Mutations in a nanobody designed against an HTH cro/C1-type protein

The target was an HTH cro/C1-type domain-containing protein from Alphaproteobacteria.

Target sequence: MQNKSKSQTTTNPDWLHNSHAGELLLSEFMEPLGMDAAALAKALGVSARQIQAVIDGDADMDADLDLRLARYFRMSEGFFLGLQLDYELLEAKRVLNGELDRIVPRAA

Starting nanobody, numbered sequentially along the chain: QLQLVESGGGLVQPGGSLRLSCEASGFTLSGYDVGWYRQAPGKQRELVAFITILGLALYADSVKGRFTISRDNAKNTVYLQMNSLRPEDTAIYYCAAHGSPEGPYVSYWGKGTPVTVSS

A model of the two together, with the target as the first chain:
């Protein structure tokens, strides 16, 4: 493990980024165990191409894969889907760039 | 200095409670997902609890219902409330912040706080 200094500037509008579900899967589940995509795919009964696409950010985390990962890593079902949900909402908010303010909430 | 500092560990009897804190200094924790991990001697590190930027909390099966993760962005801190502790919860507990605030994915790790559960 390694502590890493982080310097931030206020001039870059993209300096706050979400973690992608695949990035967390790679960095915090696979790498500590020395697993590559082929090893994980074998353990899960899926193709290595699918795993590689997810960790590269080229494919979405889906329910089938979430359930396999949760069983294998003994996490609650929905964990990896939740990471995908957070990513999508935060990224969409960034792209919308305040457009939601034009929508008036329905009165209660 | 940019760091994560865990605190609140110690010796506790089975059935007891501890509250761990993970405080960031030198950077803002609110832009990161935060996980609590543990490692017992001779075992691999395992994720125990995780809280996302939007506040989604997730747990390993072994601690679900006993541990609660929360974040207080005003205090730049993430907590792990550990109840109904068991001897098998004995480990060094680490917090880690994960994110891509400047493009590349980075992880910042604390030094760990030991928790011992024994009678």
């Amino acid at each position: 493990m390694q502590n890493k200094s982080k310097s931030q500037t206020t001039t870059n509008p993209d300096w706050l980024h979400n973690s992608h579900a695949g990035e967390l899967l790679l960095s915090e589940f696979m790498e500590p165990l020395g697993m590559d995509a082929a090893a994980l795919a074998k353990a899960l009964g899926v193709s290595a191409r699918q795993i590689q696409a997810v960790i590269d950010g080229d494919a979405d985390m889906d329910a089938d894969l979430d359930l396999r990962l949760a069983r294998y890593f003994r996490m609650s079902e929905g964990f990896f889907l939740g990471l995908q949900l957070d990513y999508e909402l935060l990224e969409a908010k960034r792209v919308l760039n305040g457009e939601l303010d034009r929508i008036v909430p329905r009165a209660a | 200095q940019l760091q994560l500092v865990e605190s609140g560990g110690g010796l506790v009897q089975p059935g007891g409670s501890l509250r761990l804190s993970c405080e960031a200094s030198g950077f803002t924790l609110s832009g990161y997902d935060v996980g609590w991990y543990r490692q017992a001697p001779g075992k691999q590190r395992e994720l125990v609890a995780f809280i996302t930027i939007l506040g989604l909390a997730l747990y390993a099966d072994s601690v679900k219902g006993r541990f609660t993760i929360s974040r207080d962005n005003a205090k730049n801190t993430v907590y792990l409330q550990m109840n109904s502790l068991r001897p098998e919860d004995t480990a060094i507990y680490y917090c880690a912040a994960h994110g891509s605030p400047e493009g590349p994915y980075v992880s910042y790790w604390g030094k760990g706080t030991p928790v011992t559960v024994s009678s």

All structures and binding effects were predicted by computation, not measured.

The first design carried Ser100Gln in the nanobody's CDR3, where serine lay against target His17. Predicted affinity diminished, and the starting sequence remained the working design. The variant could not be placed reliably, leaving the cause uncertain.

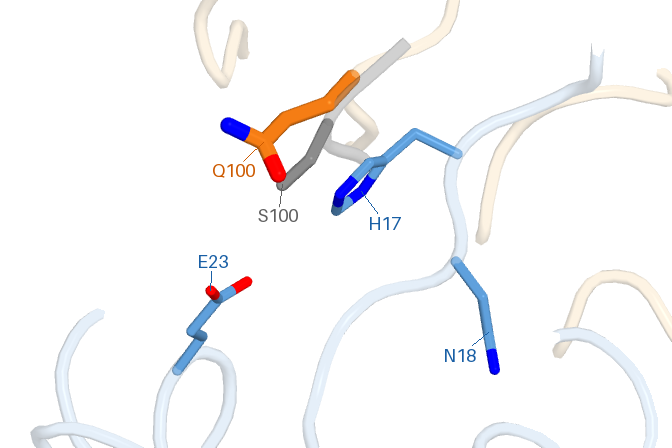
Ser100Gln, with the old side chain gray, the new one orange, and target His17, Asn18 and Glu23 blue. Throughout, dashed lines are the polar contacts of just the one model drawn; the discussion ignores those that don't recur across predictions.

Leu58Trp replaced a CDR2 leucine that touched target Met75, Ser76 and Phe79. Modelled binding deteriorated sharply. No dependable pose emerged, but the indole may have been too bulky for this largely nonpolar patch.

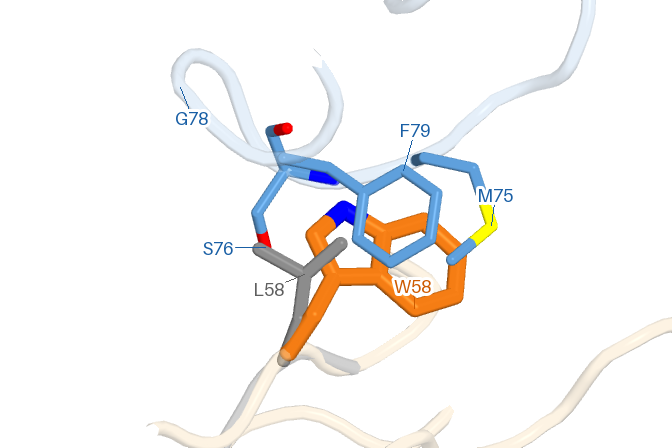
Leu58Trp overlaid on the earlier pose, with target Met75, Ser76 and Phe79.

Tyr59Lys/Ser100Phe altered a CDR2 tyrosine whose backbone hydrogen-bonded to target Ser76, along with the serine beside target His17. The nanobody's predicted hold on the target loosened. The pose was uncertain, and the effects of the two mutations could not be separated.

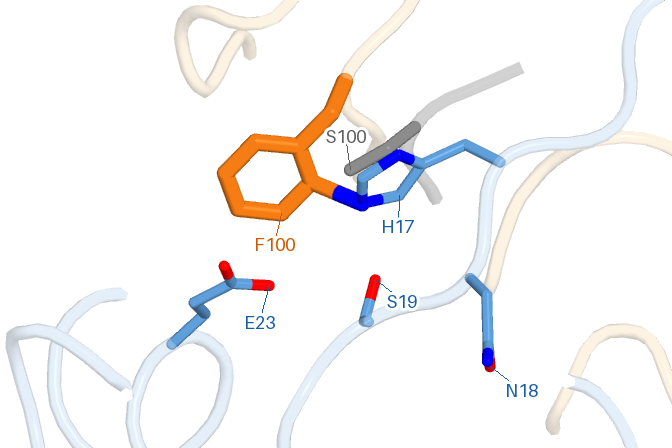
Ser100Phe with target His17, Asn18, Ser19 and Glu23.

Leu54Glu changed a CDR2 leucine that rested on target Asp86, Leu89 and Leu90 and hydrogen-bonded to Asp86 through its backbone. Computed affinity declined steeply from that of the working design. The new contacts were unresolved, but a carboxylate would probably repel Asp86 and suit the target leucines poorly.

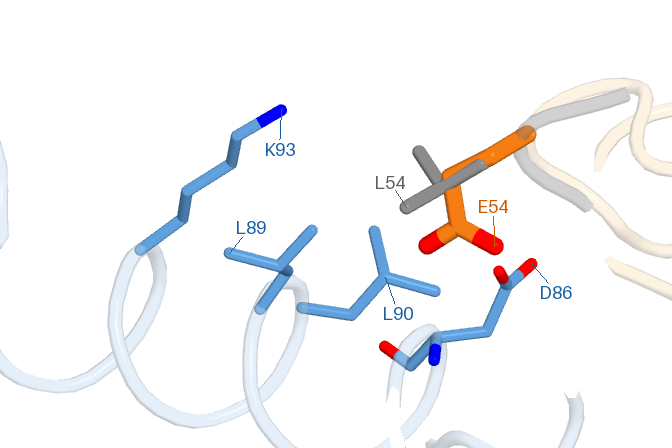
Leu54Glu overlaid on the earlier pose, with target Asp86, Leu89 and Leu90.

Leu54Ala shortened the same leucine to a methyl group. Predicted affinity diminished, though less than with glutamate. No reliable pose was obtained, but a loss without added charge suggested that the leucine's nonpolar contact mattered in itself.

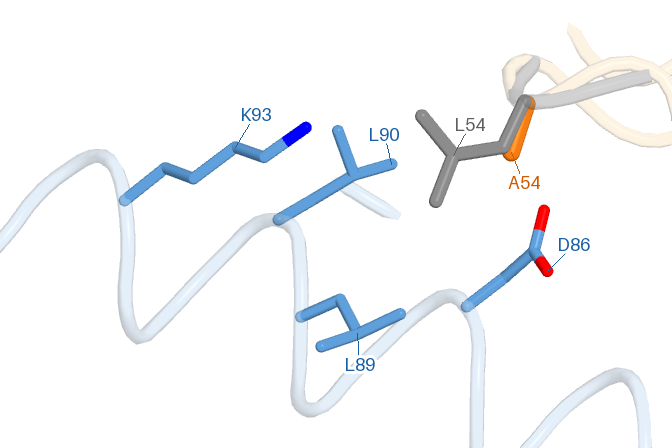
Leu54Ala overlaid on the earlier pose, with target Asp86, Leu89 and Leu90.

Leu58Ile exchanged the leucine against target Met75, Ser76 and Phe79 for its isomer. Binding was predicted to deteriorate. The variant's placement was unclear, although the unchanged size and hydrophobicity pointed to side-chain shape as the cause.

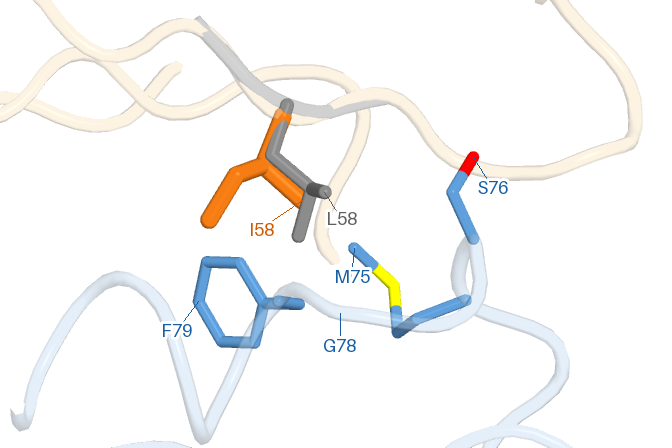
Leu58Ile overlaid on the earlier pose, with target Met75, Ser76 and Phe79.

Ser100His put an imidazole ring in place of the hydroxyl on the serine adjoining target His17. The modelled hold loosened, and the complex had no well-defined arrangement. As with glutamine, the loop may have lacked room for a larger residue.

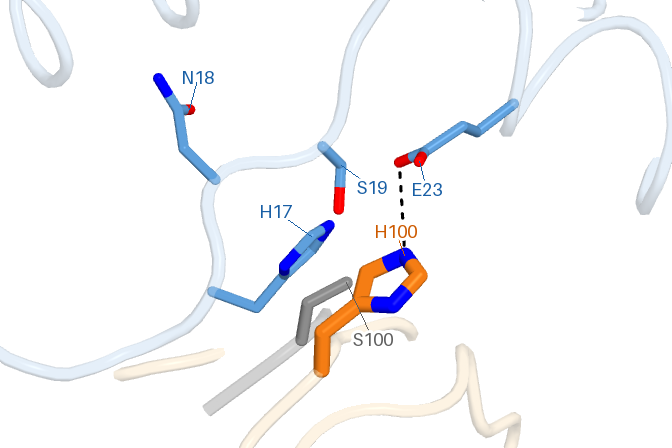
Ser100His with target His17, Asn18, Ser19 and Glu23.

Tyr108Lys replaced a CDR3 tyrosine that had no consistent contact with the target. Computed affinity showed little departure from that of the working design, and the mutation was not kept. Lysine made no lasting contact either, which probably explained the tolerance.

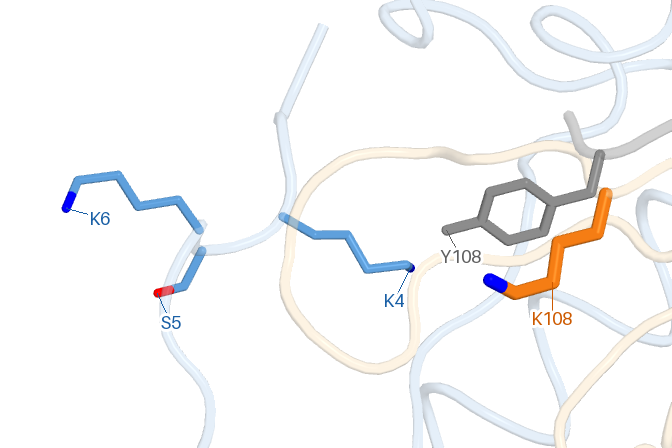
Tyr108Lys with target Lys4, Ser5 and Lys6.

Leu56Tyr/Ser100Ile changed the CDR2 leucine lying over target Gly82 and the serine next to target His17. Predicted affinity diminished. No trustworthy pose was found, and although earlier results cast suspicion on position 100, neither mutation was tested alone.

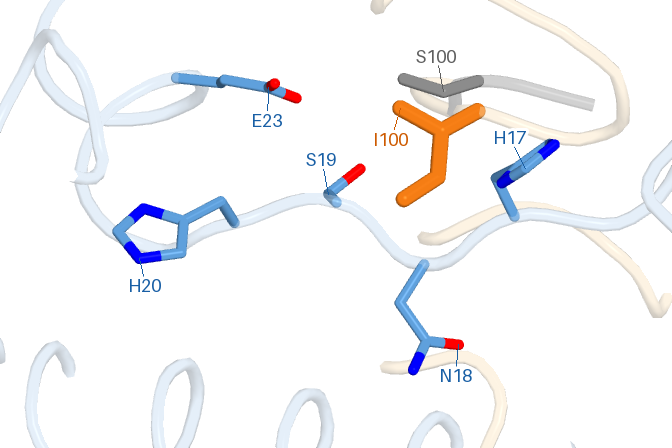
Ser100Ile overlaid on the earlier pose, with target His17, Ser19 and Glu23.

Gly99Ala added a methyl group to a CDR3 glycine with no persistent target contact. Modelled binding improved, and this became the working design. Ala99 rested against target His17, while the salt bridge from nanobody Arg45 to target Glu28 was lost. The added contact, or a less flexible loop, may have outweighed that loss.

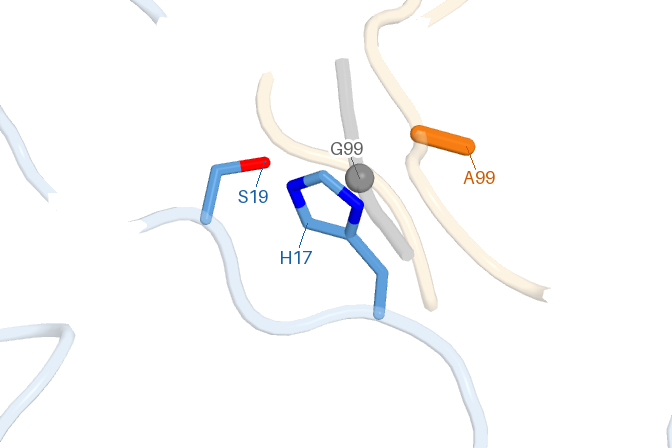
Gly99Ala with target His17 and Ser19.

Leu56Arg replaced the leucine over target Gly82 with a longer, positively charged residue. The predicted hold tightened, and the mutation joined Gly99Ala in the working design. Arg56 lay along target Gly82, Leu85 and Asp86 and formed a salt bridge with Asp86. The pose shifted, so that nanobody Asp33 no longer sat close to the like charge of Asp86, and nanobody Leu54 lost its backbone hydrogen bond to that residue. Better charge pairing around Asp86 was the likely benefit.

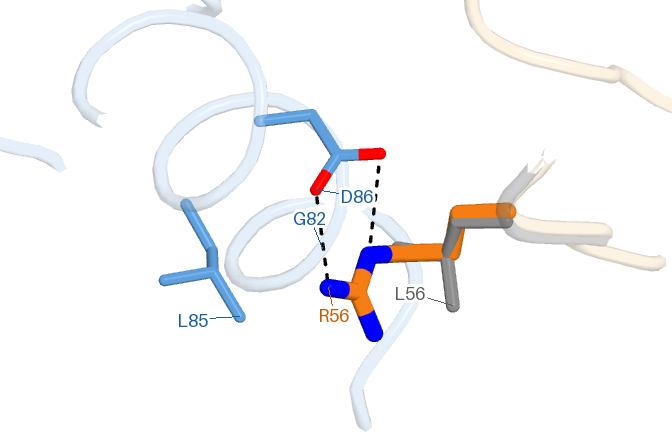
Leu56Arg with target Gly82, Leu85 and Asp86.

Ile53Ser/Leu58Gln made two CDR2 residues polar. Ile53 had touched target Leu90, and Leu58 by now sat against target Phe79, Gly82 and Leu83. Modelled binding deteriorated sharply, and the pair was discarded. The pose could not be established, but lost hydrophobic contact at either site was a plausible cause.

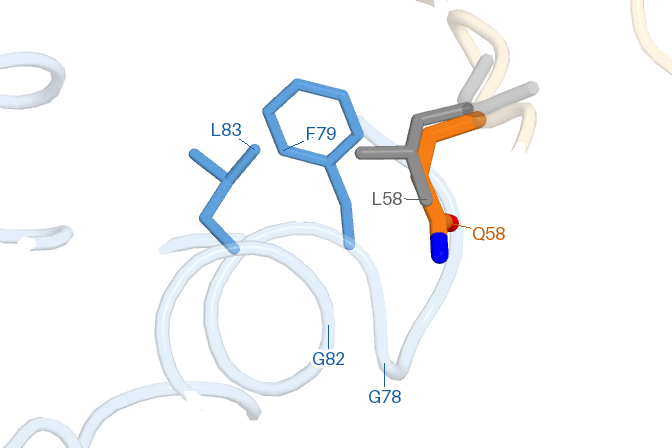
Leu58Gln with target Gly78, Phe79, Gly82 and Leu83.

Leu58Ile was tried again, this time with the leucine facing target Phe79, Gly82 and Leu83. The predicted hold loosened greatly. In a shifted pose, Ile58 met target Met75, Ser76 and Phe79, while nanobody Ala60 and Lys64 lost their respective contacts with Met75 and Ser76. Branching nearer the backbone may have unseated this stretch of the nanobody.

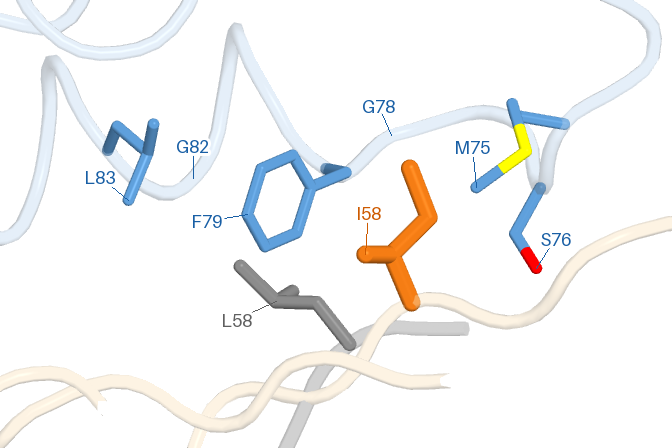
Leu58Ile with target Met75, Ser76, Phe79, Gly82 and Leu83.

Leu54Trp enlarged the leucine resting on target Asp86, Leu89 and Leu90. Computed affinity declined steeply. The pose moved, and Trp54 touched only Asp86. Together with the alanine and glutamate results, this suggested that the target leucines favored a medium-sized aliphatic partner.

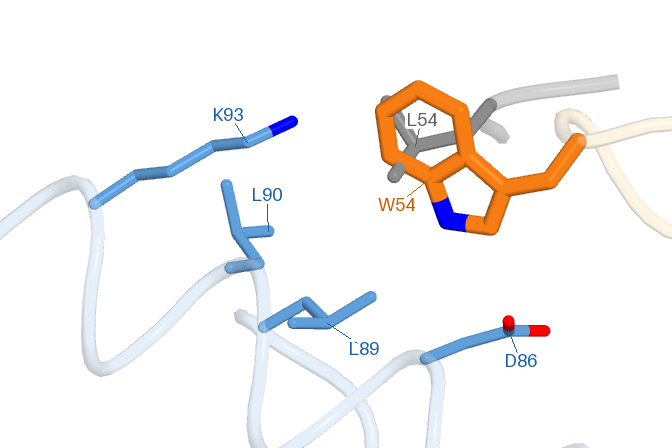
Leu54Trp with target Asp86, Leu89, Leu90 and Lys93.

Phe50Ser/Ile53Asn replaced the CDR2 phenylalanine set against target Leu24, Phe79 and Leu83, and the isoleucine on target Leu90. Predicted affinity diminished greatly. The nanobody shifted, with Ser50 hydrogen-bonding to target Glu28 and Asn53 to the backbone of target His17. Nanobody Tyr37 lost its hydrogen bond to Glu28, and Leu54 left target Asp86 and Leu90. The new polar contacts apparently could not make up for the lost hydrophobic ones.

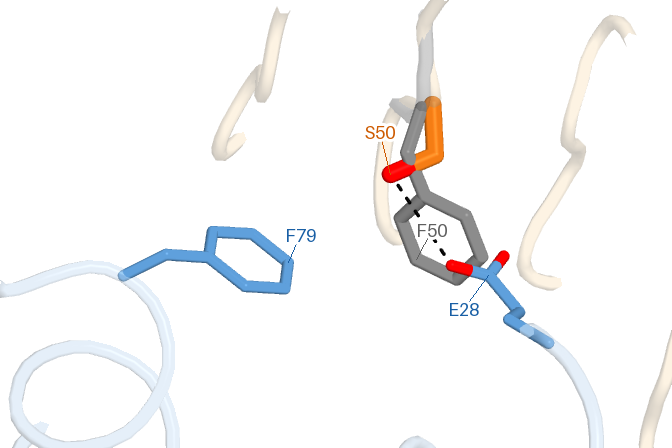
Phe50Ser, with the old binder overlaid on the new pose, beside target Glu28 and Phe79.

Tyr59Leu/Ser100Arg altered two residues that made backbone hydrogen bonds in the working design, to target Ser76 and Ser19 respectively. Modelled binding deteriorated markedly. Leu59 only grazed target Met75, Arg100 lay against target His17, and nanobody Lys64 lost contact with Ser76. The missing hydrogen bonds probably contributed, though the share of each mutation was unknown.

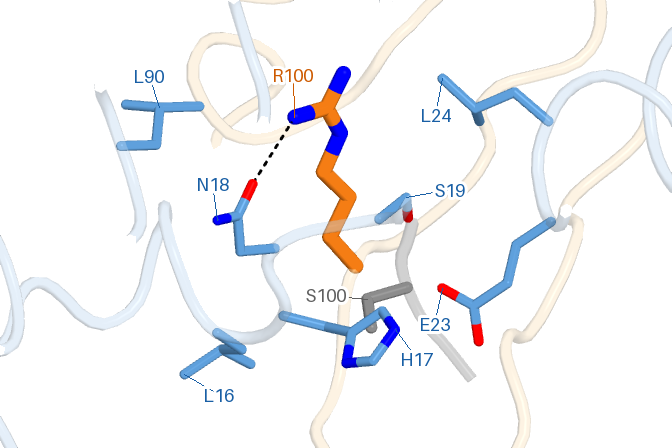
Ser100Arg with target residues including His17, Ser19 and Glu23.

Pro104Lys/Tyr105Phe changed adjacent CDR3 residues. The proline had no regular target contact, whereas the tyrosine touched target Glu23 and Ser27 and hydrogen-bonded to Glu28. The predicted hold tightened, and both mutations were kept. Phe105 lay against target Ser19, Glu23, Leu24 and Ser27, while Lys104 found no steady partner. Nanobody Ser100 gained a hydrogen bond to Ser19, and nanobody Tyr37 traded its hydrogen bond to Glu28 for a packing contact. Removing the hydroxyl may have let the ring settle better, but replacing the proline could also have reshaped the loop.

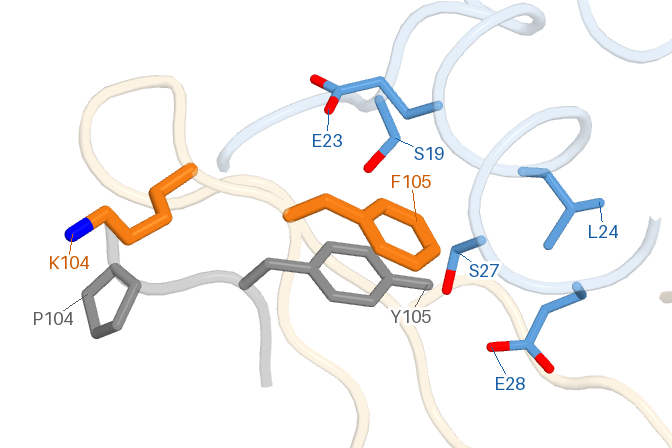
Pro104Lys/Tyr105Phe with target Ser19, Glu23, Leu24, Ser27 and Glu28.

The best design overall carried Leu56Arg/Gly99Ala/Pro104Lys/Tyr105Phe. It had a confidently modelled interface and was predicted to bind far better than the starting nanobody.

Final sequence: QLQLVESGGGLVQPGGSLRLSCEASGFTLSGYDVGWYRQAPGKQRELVAFITILGRALYADSVKGRFTISRDNAKNTVYLQMNSLRPEDTAIYYCAAHASPEGKFVSYWGKGTPVTVSS

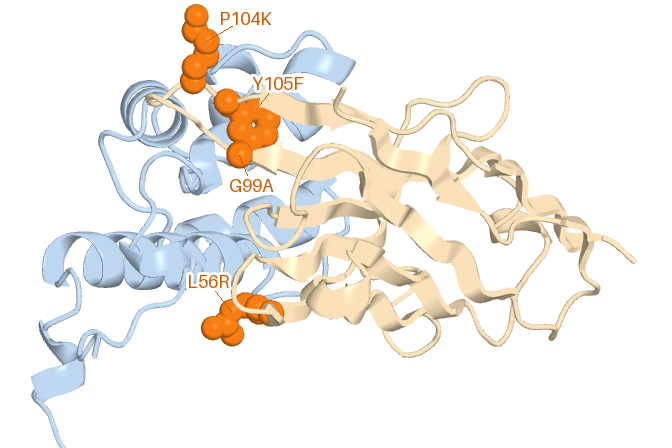
The final complex, with the target pale blue, the nanobody pale orange, and side chains that differ from the start as orange spheres.

The predictions favored a hydrophobic CDR2 against the target's helices: Phe50 on target Leu24, Phe79 and Leu83, Leu58 on target Phe79, Gly82 and Leu83, and Ile53 and Leu54 on target Leu90 and Leu89 respectively. Leucine outperformed every replacement tried at 54 and 58, whereas the evidence at 50 and 53 came from paired mutations. Beside this patch, target Asp86 was best served by a positive residue at nanobody position 56, and it also took a hydrogen bond from nanobody Thr52. Nanobody Tyr59 and Asp61 made backbone hydrogen bonds to target Ser76 and Arg74.

In CDR3, the models favored alanine at 99, although its contact with target His17 did not persist, and a small serine at 100, which hydrogen-bonded to target His17, Ser19 and Glu23. They also favored phenylalanine at 105, tested only alongside Lys104. They disfavored larger residues at 100, isoleucine or tryptophan at 58, an acidic, very small or bulky residue at 54, and paired polar substitutions in the hydrophobic face of CDR2.